# Side-chain replacements in a minibinder against a bacterial ABM domain-containing protein

The starting design was a helical, 66-residue minibinder set against a bacterial ABM domain-containing protein. All structures and binding outcomes described here were computed, and none was measured experimentally.

Target sequence: MIDLDRLPKEGPITLIATFTARPGQAEQVATLLAGLAENVRRESGNLAFDCYRRHDDEHAFVVYEIYQDRAAFAEHVGAEYGATFNAALNELIVEPHSMLTFLGPLAAPDIEAVQ

Starting binder sequence: SDDIFLRLFLKLANMTEEEIEEFFDYLFERAEEDPEVRRLLEEIEERGAFYMFGPIFERVKRRRRR

Here is the predicted structure of the unmutated complex.
């Protein structure tokens, strides 16, 4: 798991969350996730909450998330509806909980005029 | 404050329920002698809905009030 010092001190925090439904549980997981998404998208600091299933494994889910800054992300992870969702989710997936991977943008080449 | 909360969240997000219980037990014990740890526990309690770890925190807290 990533340490906070490796995340931006200012500006957006971008991550993916992945989890895999146990056999027979994919539709329940999808339903729980749809309900969570309604709440998360109302957060003023949530900039993206895009939910996916893998084409090669319909039990595997991926959520692409962006939060405005550390304060927005802290508000998100402290939300009661998120705690309720994760308590239910953890009973339905193979992993012990959703797995988070934090992302940084690839830097564009720095093209300065050479004189 | 948000940084301390996020740092704790990131640490706990990779632990089992048993490891989280042991970690909170450790923090409560350390708080008896370390004001910074005591303040951390107060912040956890004040923020309430602490992701999926809130019920575990309250269980450990109740156990240690004796």
């Amino acid at each position: 798991m990533i340490d906070l010092d490796r995340l931006p001190k200012e500006g957006p925090i971008t991550l993916i969350a992945t989890f895999t439904a146990r056999p027979g549980q994919a539709e329940q997981v999808a339903t729980l996730l749809a309900g969570l998404a309604e709440n998360v998208r109302r957060e003023s600091g949530n900039l993206a909450f895009d939910c996916y299933r893998r084409h090669d494994d319909e039990h595997a889910f991926v959520v692409y998330e962006i939060y405005q800054d550390r304060a927005a992300f802290a508000e998100h992870v402290g939300a009661e509806y998120g705690a309720t969702f994760n308590a239910a989710l953890n009973e339905l997936i193979v992993e012990p909980h959703s797995m988070l991977t934090f992302l940084g943008p690839l830097a564009a080449p720095d093209i300065e005029a050479v004189q | 404050s948000d940084d301390i909360f996020l740092r704790l969240f990131l640490k706990l997000a990779n632990m089992t329920e048993e490891e989280i219980e042991e970690f909170f037990d450790y923090l409560f014990e350390r708080a008896e002698e370390d004001p910074e740890v005591r303040r951390l526990l107060e912040e956890i309690e004040e923020r309430g809905a602490f992701y999926m770890f809130g019920p575990i925190f309250e269980r450990v807290k109740r156990r240690r009030r004796r």

The binder's first helix laid F5, L6, F9 and L10 across a largely hydrophobic target surface that included L4, F73, A74, V77, L100 and F102. Binder D3 formed a salt bridge with target R70, and binder R7 paired with target D3 and D5. From a binder loop, Y51 and M52 reached target V77, N86 and H97. Each candidate was made by replacing binder residues in the running best.

## 1. A13L

Binder A13, in the first helix, made a backbone hydrogen bond to target H97. Its replacement by leucine was predicted to stabilize the complex and was kept. L13 rested against target L100, probably extending the hydrophobic interface, while binder D2 gained contact with target A71.

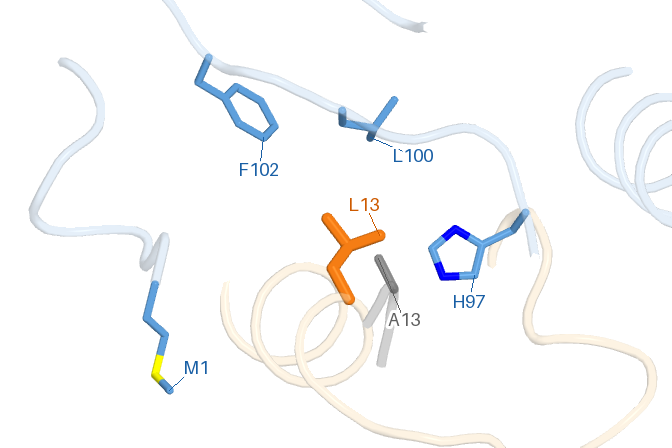
A13L near target M1, H97, L100 and F102, with the old side chain gray, the new one orange and target residues blue. Each close-up shows one of several predicted models, with close polar atoms joined by dashes; only those that persist from model to model count as bonds in the text.

## 2. L6I and F9W

Binder L6 lay against target L4, R70, F73 and A74, and binder F9 against target F73, V77 and L100. With isoleucine and tryptophan there, the candidate was far less likely to bind, by the model, and was dropped. It could not be placed reliably; altered branching, a larger ring or both may have spoiled the fit.

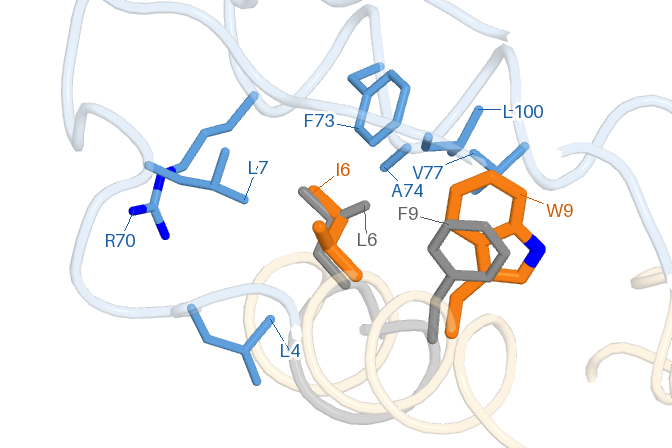
L6I and F9W among target L4, R70, F73, V77 and L100.

## 3. L13W and N14I

Binder L13 touched target L100, while binder N14 touched target M1 and hydrogen-bonded to the I2 backbone. The replacements left predicted stability about the same, and the running best stood. W13 contacted target H97, S98 and L100, hydrogen-bonding with H97 and S98, whereas I14 lost the bond to I2. Gains and losses may have cancelled.

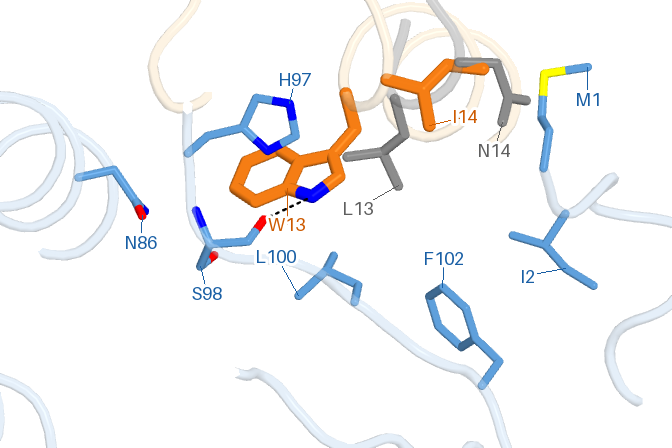
L13W and N14I beside target M1, I2, H97, S98 and L100.

## 4. L10A and Y51E

Binder L10 met target D3, L4 and F102; binder Y51 met target H76, V77 and N86. Together, the replacements were predicted to destabilize the complex greatly and were discarded. No dependable pose emerged. Both removed hydrophobic surface, a plausible cause, but their effects could not be separated.

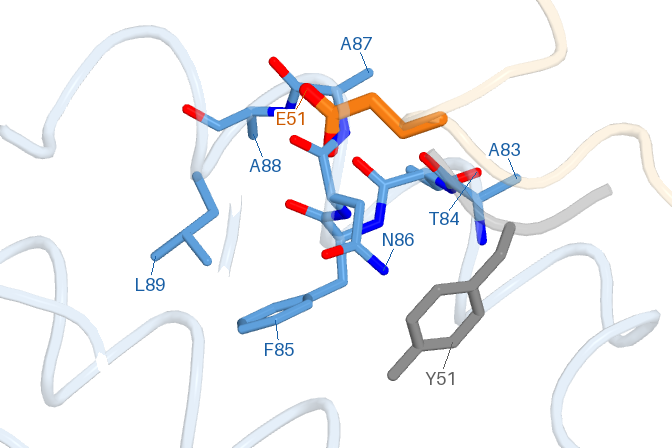
Y51E near target A83, N86 and A87, with the variant laid onto the earlier design's pose.

## 5. P35E and A49G

Binder P35, in the third helix, had no lasting target contact, and loop residue A49 touched target G78. The model rated this candidate more likely to bind, making it the running best. E35 likewise made no lasting contact, but G49 formed a backbone-to-backbone hydrogen bond with G78. Glycine may have let the loop approach more closely, although E35 could also have contributed.

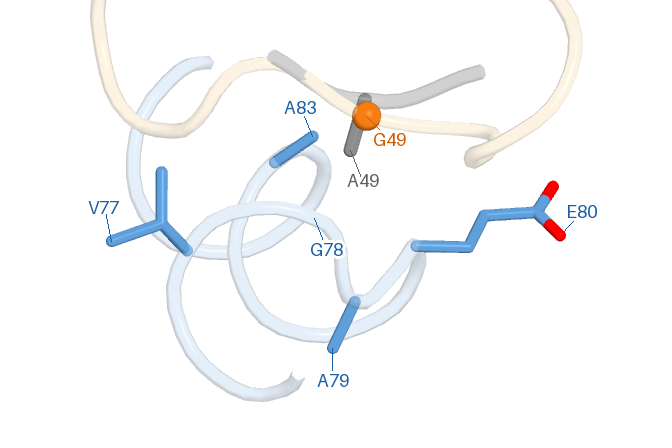
A49G beside target V77, G78 and A79.

## 6. L6A, R47A and Y51N

Binder L6 occupied the patch around target F73, and R47, in the binder's third helix, hydrogen-bonded to the target A74 backbone. Binder Y51 engaged target H76 and V77. Shortening all three was predicted to be strongly destabilizing, and none was kept. The binder's position became uncertain, perhaps because helix and loop lost support together.

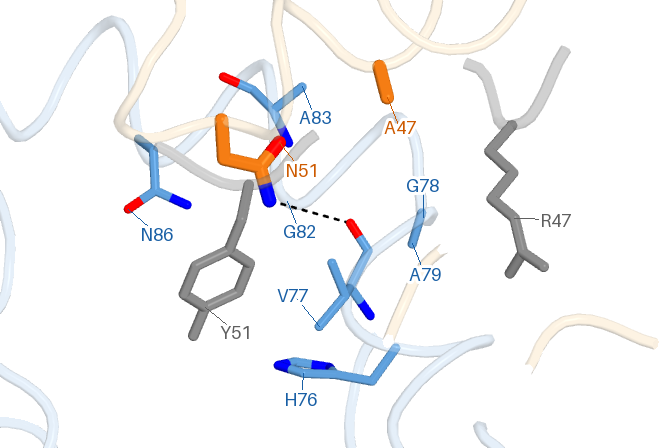
Y51N and R47A near target H76, V77, G78 and N86.

## 7. L10A, Y51M and M52R

Binder L10 contacted target D3, L4, L7 and F102, while binder Y51 and M52 spanned target H76, V77, N86, H97 and L100. Modelled binding became far less likely with these replacements, which were rejected. Again no pose was trustworthy. L10A, shared with candidate 4, was a likely contributor but was not isolated.

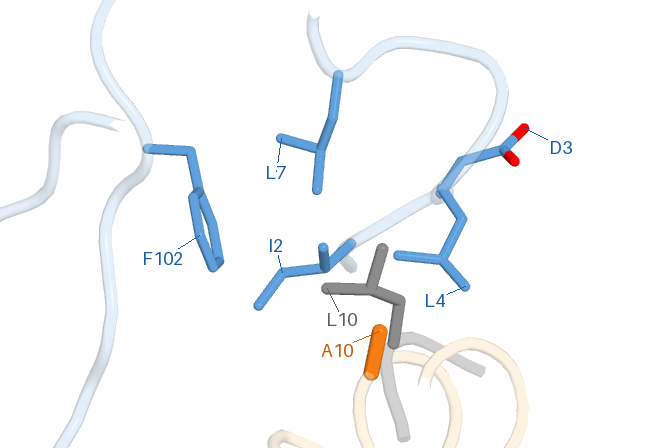
L10A among target I2, D3, L4, L7 and F102.

## 8. R7M and F9Y

Binder R7 formed a salt bridge with target D5, and binder F9 sat among target F73, V77 and L100. The pair of replacements was predicted to destabilize the complex and was dropped. M7 retained only target L4, Y9 kept the ring's neighbours, and binder R47 and G49 lost their contacts. The missing charge or a hydroxyl in nonpolar surroundings could have been responsible.

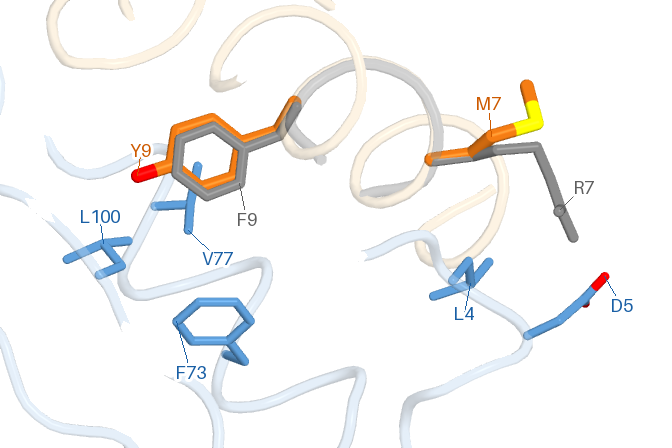
F9Y and R7M with target L4, D5, F73, V77 and L100.

## 9. G54H

Binder G54, in the fourth helix, made no persistent target contact. Histidine there made binding more likely, by the model, and was carried forward. H54 leaned on target A83, presumably covering surface that glycine could not reach.

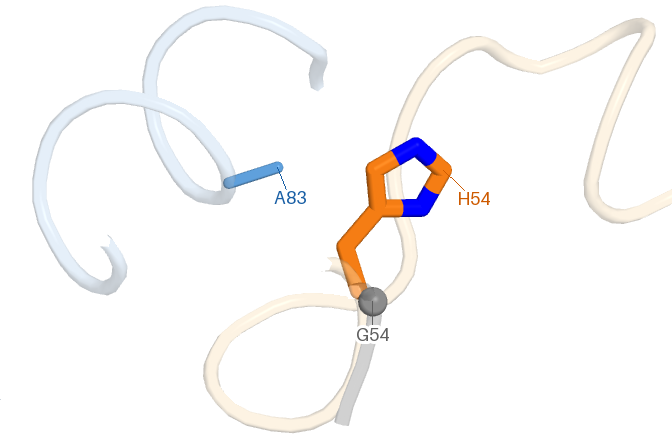
G54H beside target A83.

## 10. D3E, Y51G and M52P

Binder D3 paired with target R70. Binder Y51 touched target H76, V77, G82 and N86, and binder M52 touched target N86, H97 and L100. The combination was predicted to stabilize the complex and entered the running best.

E3 lost the salt bridge, and P52 retained only H97. G51, however, kept a backbone hydrogen bond with V77 and added another to N86, while binder L13 reached target I2 and F102 and binder E17 reached target P96. Flexible glycine beside rigid proline may have reshaped the loop favorably, though no replacement could be credited individually.

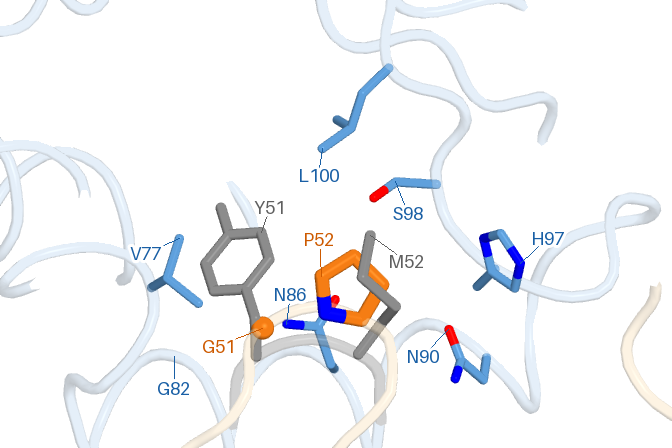
Y51G and M52P near target V77, N86, H97 and L100.

## 11. N14G

Binder N14 touched target M1 and hydrogen-bonded to the I2 backbone. With glycine, the candidate was less likely to bind, by the model, so asparagine stayed. G14 held no consistent contact, and binder E17 lost target P96. Asparagine probably helped secure the target's N-terminus, and glycine may also have loosened the helix.

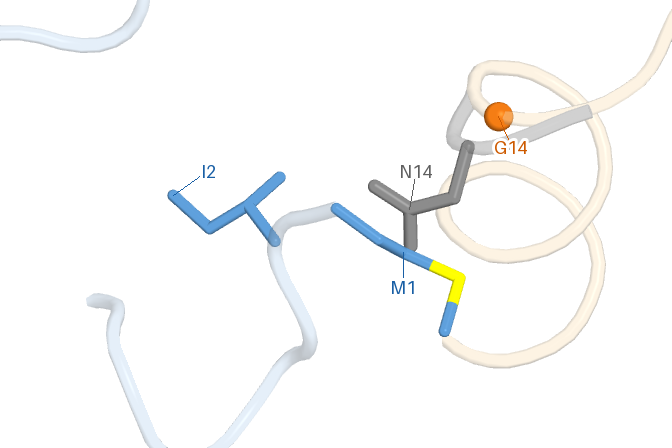
N14G beside target M1 and I2.

## 12. L6V, L10F and N14Q

Binder L6 and L10 both contacted target L4, and binder N14 held target M1 and I2. A large destabilization was predicted for this candidate, which was set aside. V6 and F10 both touched target F73 but lost L4, and Q14 only grazed I2, suggesting a poorer fit to the target's N-terminal segment.

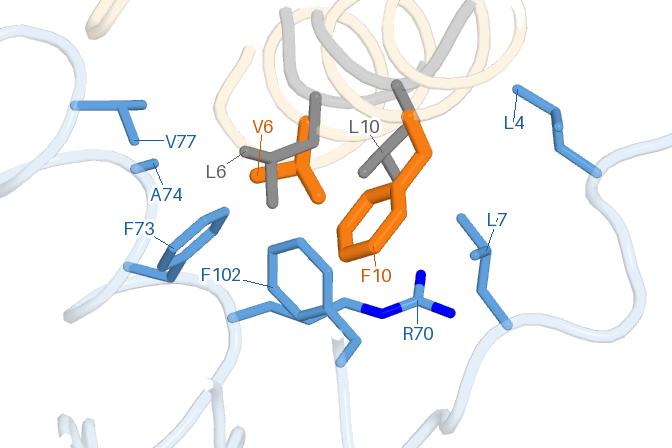
L10F and L6V among target L4, L7, F73, A74 and F102.

## 13. L13F

Binder L13 nestled against target I2, L100 and F102. Phenylalanine made predicted binding far less likely and was not retained. F13 touched target H97 and L100 but lost I2 and F102. Those losses may have mattered more than size alone, since tryptophan had been tolerated alongside N14I in an earlier background.

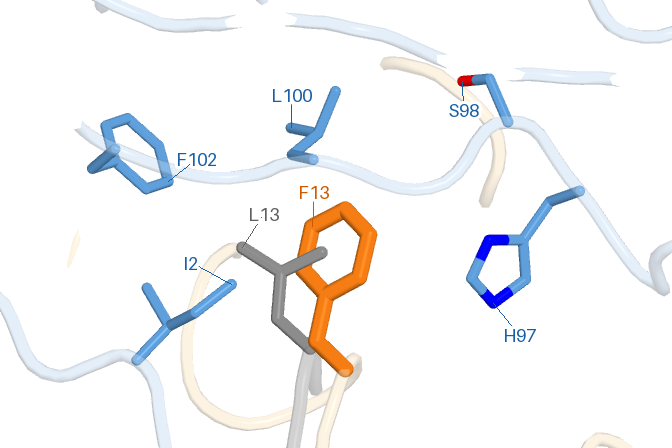
L13F near target I2, H97, L100 and F102.

## 14. F9W

Binder F9, lying against target F73, V77 and L100, was now replaced alone. Tryptophan was predicted to destabilize the complex severely, and phenylalanine remained. W9 kept the same partners, but binder L10 lost target L7 and binder L13 lost target I2 and F102. The larger ring may have displaced the adjoining helix turn.

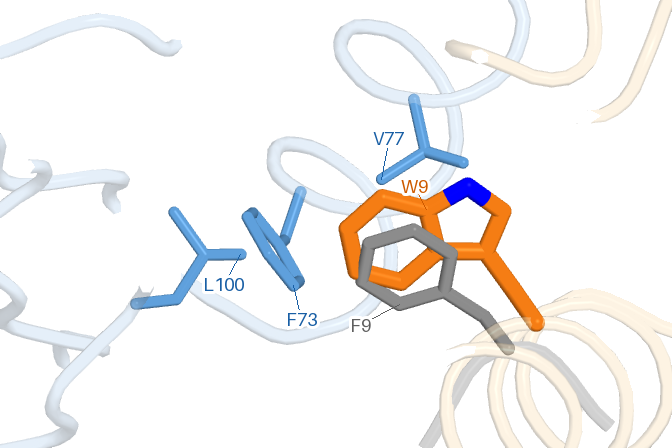
F9W against target F73, V77 and L100.

## 15. R47V and G48Y

Binder R47 engaged target A74 and G78, while binder G48 brushed target G78, E80 and A83. The model judged the candidate much less likely to bind, leaving the running best unchanged. Y48 reached A74, but V47 disengaged, and binder G49 and F50 lost their backbone hydrogen bonds to the target. The loop had apparently shifted.

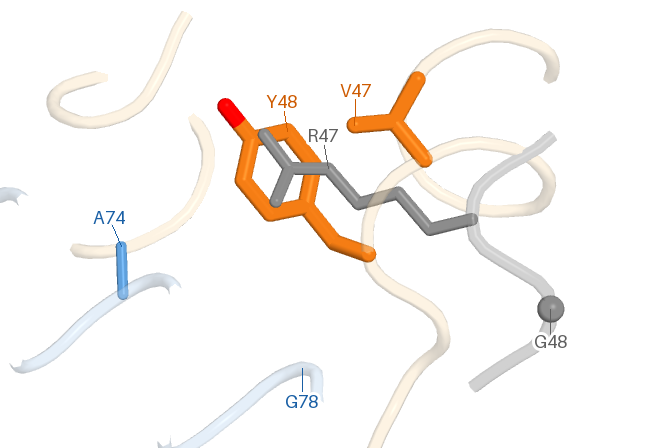
G48Y and R47V near target A74 and G78, with the old binder laid onto the new pose.

## 16. H54W

Binder H54 rested on target A83. Tryptophan made little difference to predicted stability, so histidine stayed. W54 touched the same residue, suggesting that its extra ring area found nothing further to engage.

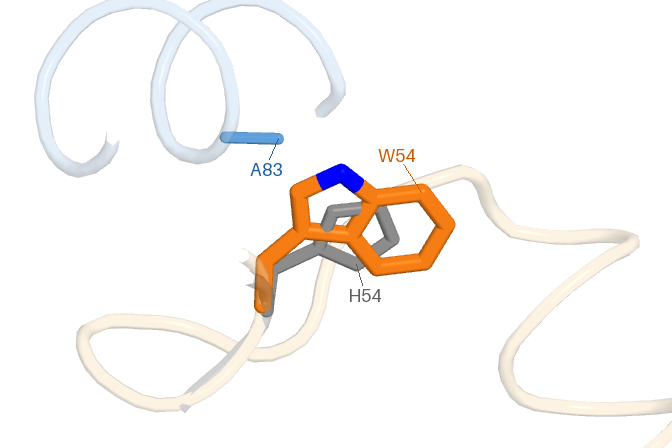
H54W beside target A83.

## 17. L13A and E43D

Binder L13 contacted target I2, L100 and F102, whereas E43, in the binder's third helix, had no regular target partner. These replacements were predicted to stabilize the complex, and both were adopted. A13 merely skimmed I2, D43 stayed unengaged, binder P52 gained target L100, and binder R47 lost its hydrogen bond. The contacts did not readily explain the gain; the loop changes since candidate 1 may have made leucine dispensable.

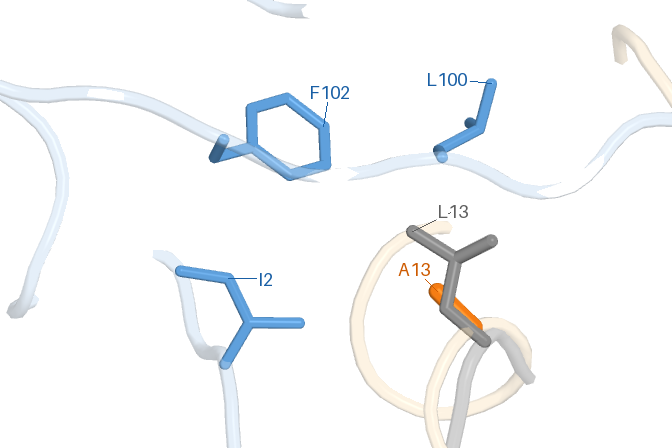
L13A near target I2, L100 and F102.

## 18. L10H

Binder L10 was surrounded by target I2, D3, L4, L7 and F102. Histidine left the candidate far less likely to bind, by the model, and was rejected. No reliable arrangement was found, plausibly because a polar ring suited this mostly hydrophobic pocket poorly.

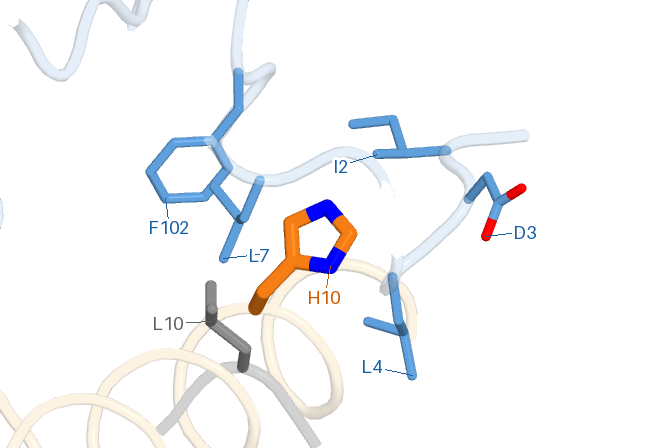
L10H among target I2, D3, L4, L7 and F102.

## The final design and what the predictions favor

Candidate 17 was the overall best, with a confidently modelled interface, and was predicted to be far more likely to bind than the start. It carried D3E, P35E, E43D, A49G, Y51G, M52P and G54H, with position 13 back at alanine.

Final binder sequence: SDEIFLRLFLKLANMTEEEIEEFFDYLFERAEEDEEVRRLLEDIEERGGFGPFHPIFERVKRRRRR

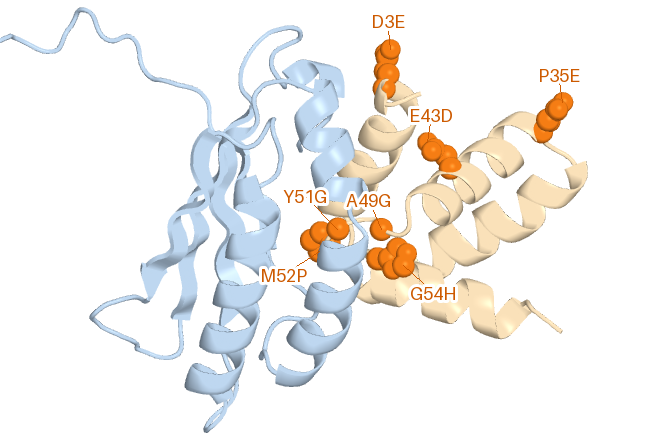
The final complex, with the target pale blue, the binder pale orange and side chains that differ from the start as orange spheres.

The predictions favor a binder helix presenting leucines at 6 and 10 and phenylalanines at 5 and 9 to the hydrophobic surface around target L4, F73, V77, L100 and F102. At its edge, they favor binder N14 hydrogen-bonding to target I2 and, less certainly, binder R7 pairing with target D5.

In the binder loop, they favor glycines at 49 and 51 followed by proline, with the backbone hydrogen-bonding to target V77, G78 and N86. Histidine or tryptophan at binder position 54 can cover target A83. Position 13 depends on context, and alanine sufficed with the final loop.

The predictions argue against tryptophan at binder position 9, histidine at 10, phenylalanine at 13 and glycine at 14. Combined replacements also caution against exchanging L6, shrinking L10 or disturbing R47 and G48.